Side-chain replacements in a minibinder against a plant cystatin

The starting design was a helical minibinder of 82 residues, and its target was a cystatin domain-containing protein from the Solanaceae.

Starting binder: MKEFIKEVKKEVIKKLKDKELKKELIELIESGKGDEAIELIFSKLNKFEYDPEKEGKITEKNKKRLITRALFFLLNIILKKQ

Target: MAGNSCTEKGSPPEKKLKVEDKDNLTEEKGKEYYDPDDWMTWPNKDVFIKYYQQLRESDGFEFDEYPGSCMFAPIYPMIGFERFPEFVDEIKSYASMAIKKYFGNDGKERDIKEIVRINAGGCRDFTYYITFKIDNDGNEETFQAKVEDTIENTIEIPICRHKV

This is the structural model for those sequences.
Amino acid sequence: MAGNSCTEKGSPPEKKLKVEDKDNLTEEKGKEYYDPDDWMTWPNKDVFIKYYQQLRESDGFEFDEYPGSCMFAPIYPMIGFERFPEFVDEIKSYASMAIKKYFGNDGKERDIKEIVRINAGGCRDFTYYITFKIDNDGNEETFQAKVEDTIENTIEIPICRHKV
Amino acid sequence: MKEFIKEVKKEVIKKLKDKELKKELIELIESGKGDEAIELIFSKLNKFEYDPEKEGKITEKNKKRLITRALFFLLNIILKKQ
């Protein structure tokens, strides 16, 4: 364990919430602390910061590194999903529903060619962030779909869009 | 629901301490039989009592899906092989 947590406060200005100055004028330097309920005190906090930023920018579909912690990072990558054929079939059925909603009832079938990435989220609902490829009139196109399947088997698709 | 998923994760972690079971799960996953790995570890978690409120609200399928989600999360984190 290299005590390398050279934490810096300080760039993001979001800390006005408790400015209870305790009459302490003495500088307190070199003190590092760890609070298991506050991920901002953790050695890997920069991974969390980047993770949250990438989730916001991609609407949950893409991030470079999963920081861990089910409590603070509830959207996780389903690495290795291709080794689970029945699960892949389930995901493909969601992708098919999303594509039908996206294109509407235009009478064309667009096959799901490949599931590229799956991120999973939700505690009560089975939420999936699916990146997948379709065959659209002989052209391969990549799409992103957020699919929510509740424990009562109600399916909602709040996002379906081209991935550019 | 969070509490159920949390309990599933704890039990899967306990089962993955069994080196022979872990080896068997890895072999199934590496051979493309990941769904069978899920069924295998599900069978080892038989002590979970389902708490169906009503017929049709929490089906056997949905219980397996909850366990699969928790297990897949842990399998992809713990069993990431190189």

Binder helix 5 lay across the target, with R65 paired with target E90 and D149, R69 and F73 against target Y76, and F72 among target M78, F81 and F84. Binder I29, G34, D35 and I38 met the target stretch from R83 to E86. All structures and binding effects described here were predicted by computation, not observed in experiments.

Each step made replacements in the parent sequence, meaning the best binder up to that point.

Step 1. K9R replaced a helix 1 lysine that only grazed target C70. With it in place, the target was predicted to be engaged better than by the starting design, and R9 was kept. The arginine also just brushed C70, but binder T68 gained packing against target F87, and binder N76 against target Y66 and P77. Any benefit may have been indirect.

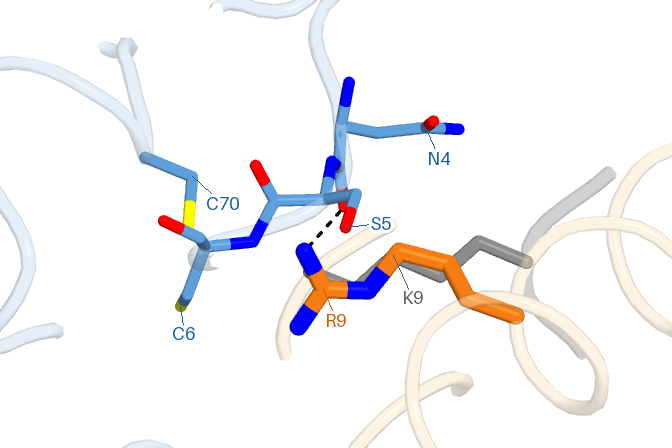
K9R near target C6 and C70, with the old side chain gray, the new one orange and target residues blue. Each close-up shows one of several predicted models, with close polar atoms joined by dashes; the text goes by what most predictions agree on, which may be fewer bonds.

Step 2. K6M and F73K replaced a lysine that skimmed target E8 and a ring resting on target C70 and Y76. Predicted affinity went up, and both were carried forward. M6 found no steady partner, while K73 stayed against Y76. The binder shifted, and its R69 traded hydrogen bonds with target Y76 for bonds to the backbone of target C123 and D125. This reseating may have helped, though neither replacement was tested alone.

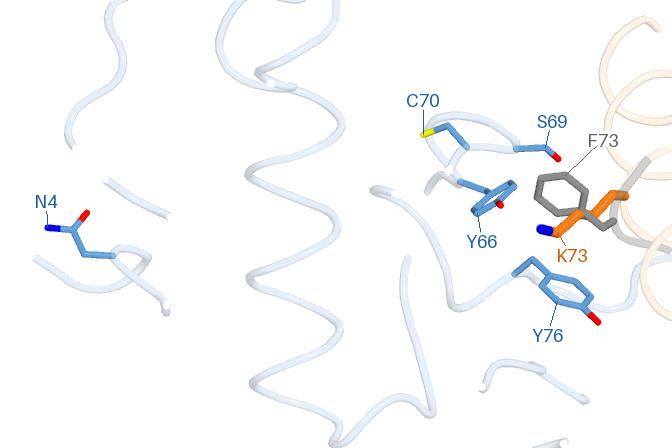
F73K beside target Y66, C70 and Y76.

Step 3. K61R and F72W changed a lysine paired with target D149 and the ring nestled among target M78, I79, F81 and F84. Following these replacements, modelled binding was greatly reduced. R61 added polar contacts, including a salt bridge to target E90, whereas W72 lost I79 and binder D35 lost target P85 and F87. The larger ring may have fitted poorly, although R61 could share the blame.

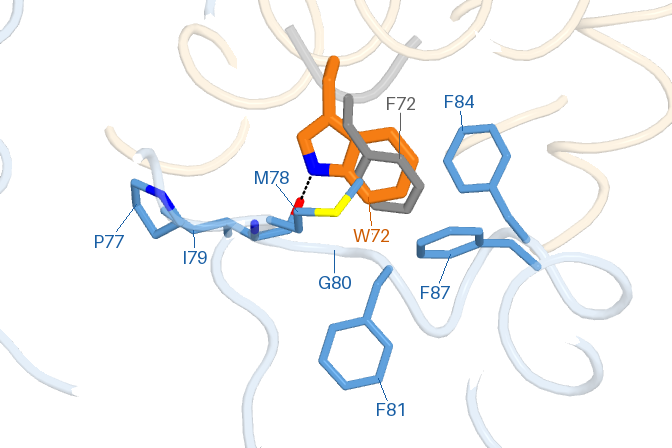
F72W among target M78, I79, F81 and F84.

Step 4. K2R, D35L, R69H and L71M came together. K2 had no steady partner and L71 grazed target F84, but D35 hydrogen-bonded to the target backbone at E86 and F87, and R69 to the loop around G122. With these replacements, computed association seemed to deteriorate sharply, and the binder could not be placed reliably. Leucine's side chain cannot make aspartate's hydrogen bonds, which was one possible cause.

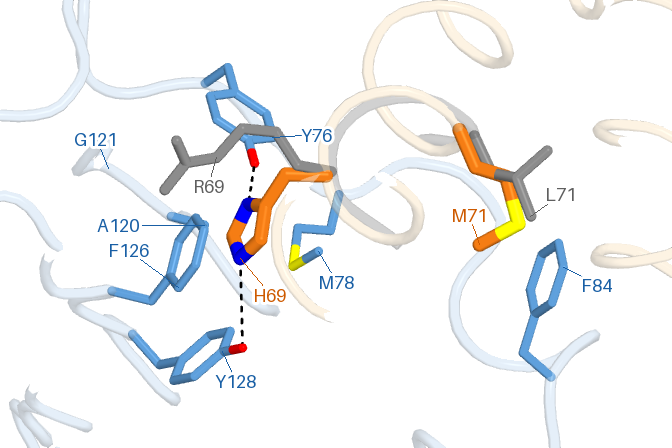
R69H and L71M with target Y76, F84, G121 and F126.

Step 5. L71Y, F72M, N76D and K80Y all fell in helix 5. L71 had brushed target F84, F72 had occupied the hydrophobic patch, and N76 and K80 had bonded to the backbone of target P77 and Y66, respectively. The target was predicted to be engaged far worse than by the parent sequence. No dependable arrangement emerged, so contacts could not identify the cause.

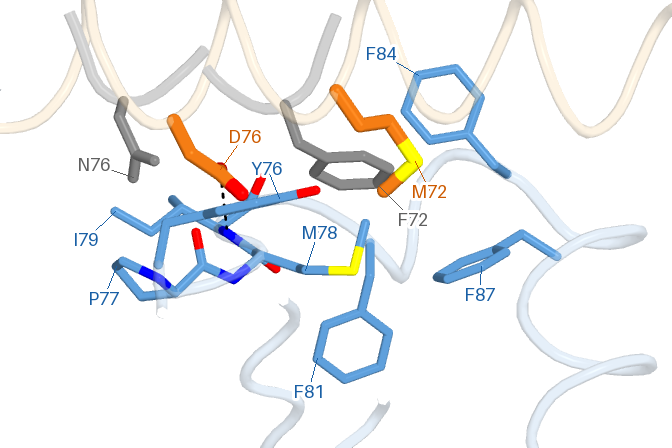
F72M and N76D near target P77, M78, F81 and F84.

Step 6. R69K and F72G changed the arginine holding the target loop around G122 and removed the ring from the patch around target F81. Predicted affinity went down steeply. The binder moved, K69 paired with target E90 and D149, and G72 scarcely reached the target. The new salt bridges probably could not compensate for a vacated patch and a glycine within a helix.

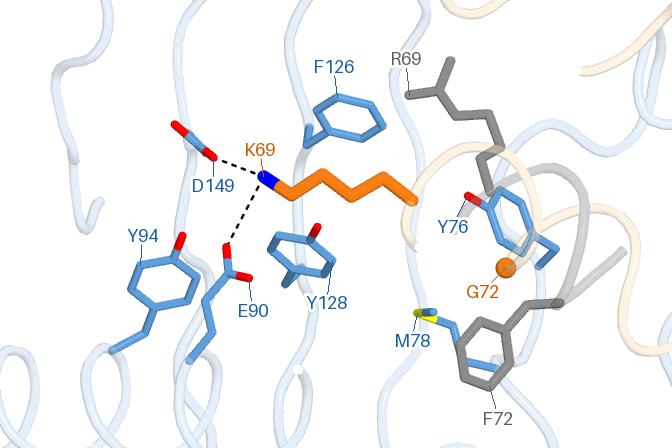
R69K and F72G with target M78, E90, F126 and D149.

Step 7. D35V and K61Y replaced the aspartate bonded to the backbone of target E86 and F87 and the lysine paired with target D149. Afterward, predicted binding was much reduced, with no trustworthy placement of the binder. Valine cannot supply those hydrogen bonds, nor tyrosine the salt bridge, so either loss might have mattered.

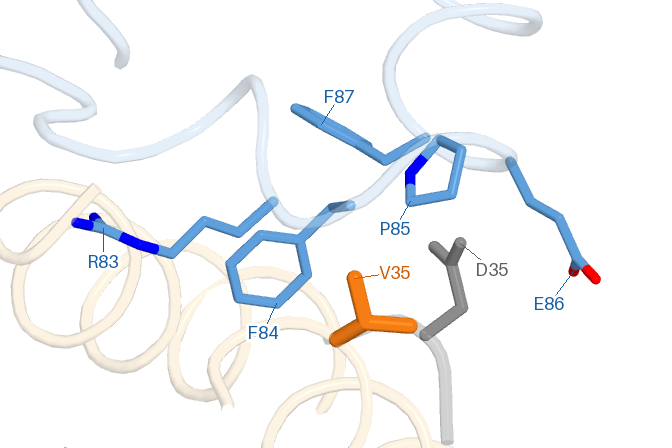
D35V, overlaid on the parent's pose, beside target F84, P85, E86 and F87.

Step 8. R65K and R69E replaced two arginines lying on target F126. R65 also paired with target E90, while R69 touched target Y76 and bonded to the loop around G122. With both changed, modelled association seemed to hold, and the parent sequence stayed. K65 bridged target E90 and D149 and hydrogen-bonded to target Y94 and Y128, while E69 kept only Y76. The lysine's network, with new helix 1 packing on target P36 and W39, may have offset the lost loop bonds.

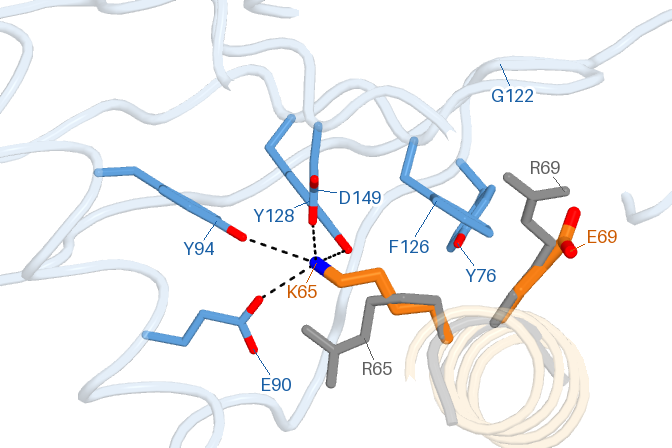
R65K and R69E with target Y76, E90, Y94, Y128 and D149.

Step 9. K2P, R65Q, L71Y and K73Y altered two residues with little or no target contact, along with R65, paired with target E90, and K73, resting on target Y76. With these in place, predicted engagement was far poorer than the parent's. In a shifted pose, Y73 touched more of the target, but Q65 offered a hydrogen bond to target D149 and no salt bridge. Losing positive charge beside two acids was a plausible cost, though not one tested separately.

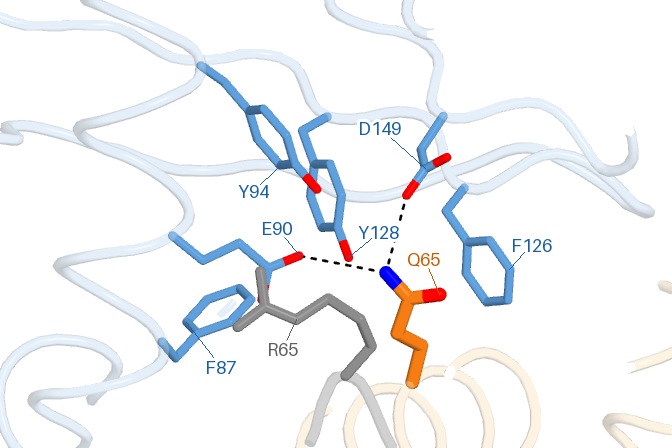
R65Q near target E90, F126 and D149.

Step 10. M1F, K2M, D35E and F72P came next. M1 had touched target I151, K2 nothing steadily, D35 the target stretch from F84 to F87, and F72 the hydrophobic patch. Predicted affinity fell a long way. E35 preserved the backbone hydrogen bonds and F1 moved to target C123, but P72 retained only target M78. Proline likely both reduced packing and disturbed helix 5, although the other replacements may have contributed.

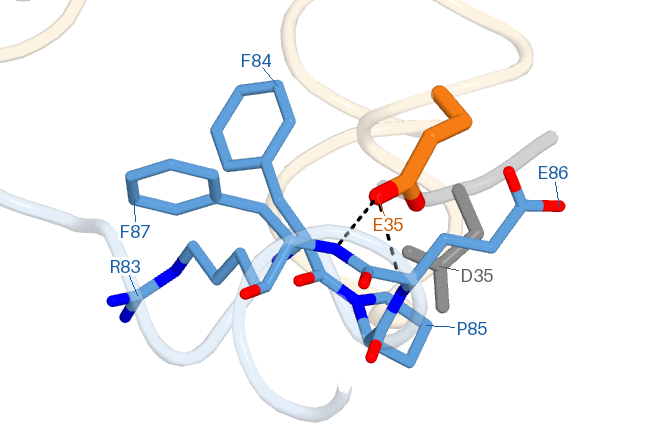
D35E beside target F84, E86 and F87.

Step 11. K61H and F72D replaced the salt-bridge partner of target D149 and the ring against target M78, I79, F81 and F84. Following this pair, computed binding was severely reduced. H61 still hydrogen-bonded to D149, but D72 made only glancing contact and the binder shifted. A carboxylate is costly to bury among nonpolar side chains, which probably explained part of the loss.

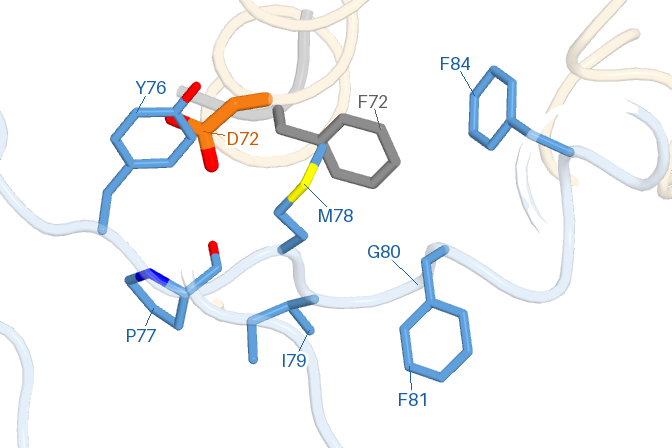
F72D with target M78, I79, F81 and F84.

Step 12. F4A and I29V accompanied a repeat of R65K and R69E. F4 had no steady target contact, I29 lay against target R83 and F84, and the arginines held target E90 and the loop around G122. Predicted association seemed to improve, and all four entered the parent sequence. The binder shifted, K65 and E69 made much the same contacts as in step 8, V29 kept isoleucine's partners, and A4 had none. Since the pair alone had been neutral, F4A, I29V or both probably tipped the balance, though their contacts did not show how.

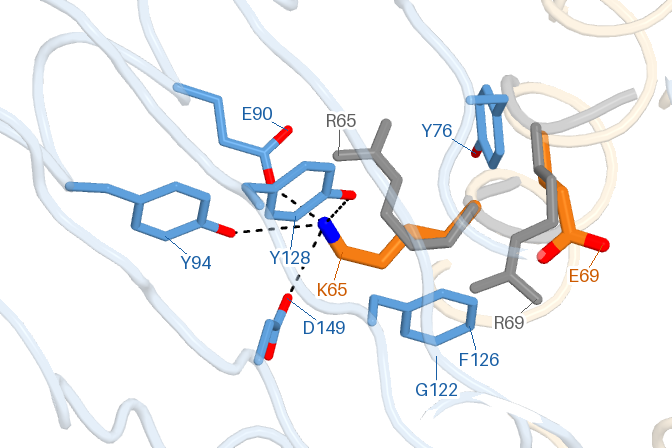
R65K and R69E, with the two binders overlaid, near target Y76, E90, Y128 and D149.

Step 13. K15A and F42Y changed residues in helices 1 and 3 that had no lasting contact with the target. With them in place, the target was predicted to be engaged about as well as by the parent sequence, which was retained. Neither new residue found a partner, consistent with positions outside the interface.

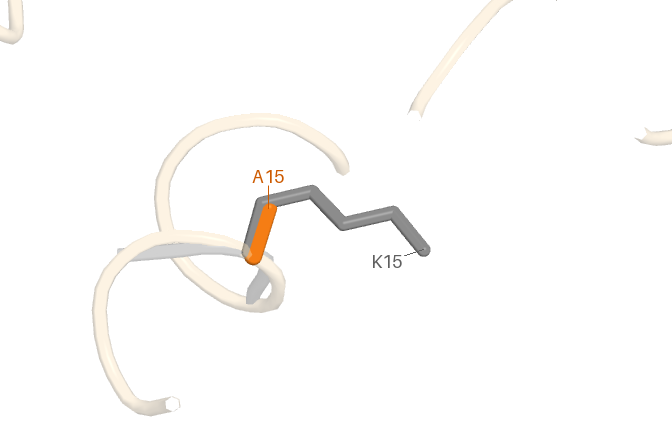
K15A in an overlay of the two binders, with no target residue near enough to draw.

Step 14. I5V, R9M, V29A and K33E were combined. I5 had packed against target R124 and I151, R9 had bonded to the backbone of target C123, V29 had rested on target R83 and F84, and K33 had skimmed R83. Predicted affinity dropped markedly. V5 only grazed I151 and M9 lost its bond, while A29 kept F84 and made a backbone bond to R83, which E33 hardly touched. Weaker anchoring of helix 1 was a likely contributor.

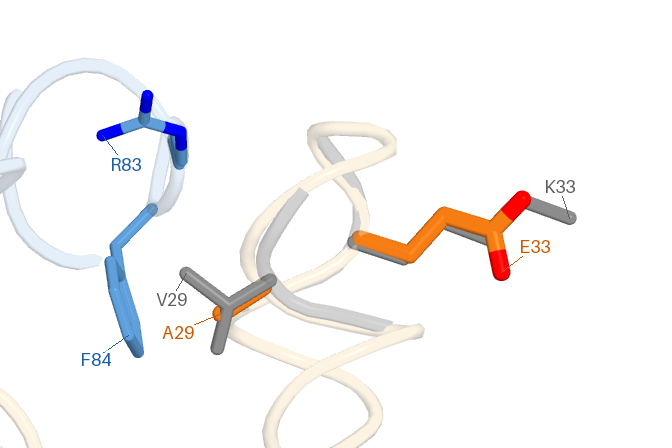
V29A and K33E beside target R83 and F84.

Step 15. F72I and K73R replaced neighbors that both touched target Y76, with F72 also covering the hydrophobic patch. Following them, modelled binding was reduced. R73 added a hydrogen bond to target Y66, but I72 lost target Y76 and I79, and binder D35 and N62 each gave up a bond to the target backbone. The smaller, branched side chain may have filled the patch less well.

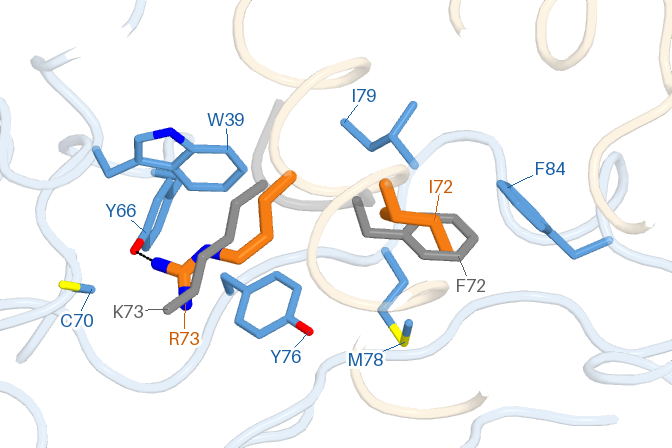
F72I and K73R with target Y66, Y76, M78 and I79.

The best design was the one from step 12, predicted to bind far better than the start. It carried F4A, K6M, K9R, I29V, R65K, R69E and F73K.

Final binder: MKEAIMEVRKEVIKKLKDKELKKELIELVESGKGDEAIELIFSKLNKFEYDPEKEGKITEKNKKKLITEALFKLLNIILKKQ

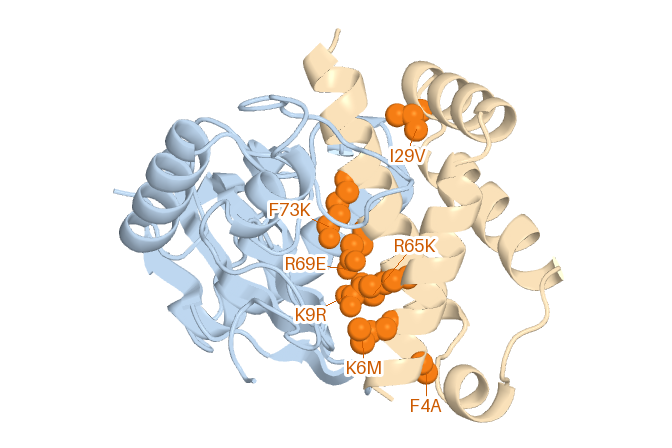
The final complex, with the target pale blue, the binder pale orange and side chains differing from the start as orange spheres.

The predictions favored phenylalanine at binder position 72, against target M78, I79, F81 and F84. Every variant that replaced it fared worse, though each carried other changes. They also favored a positive side chain at 65 facing target E90 and D149, lysine at 61 beside D149, and aspartate at 35 to accept hydrogen bonds from the target backbone. Binder I5, R9 and V29 supplied supporting contacts, while position 69 tolerated glutamate alongside K65, and 73 needed no ring. On this evidence, the changes to avoid were enlarging, shrinking or charging residue 72, neutralizing 65, making 35 hydrophobic and trimming the contacts of helix 1.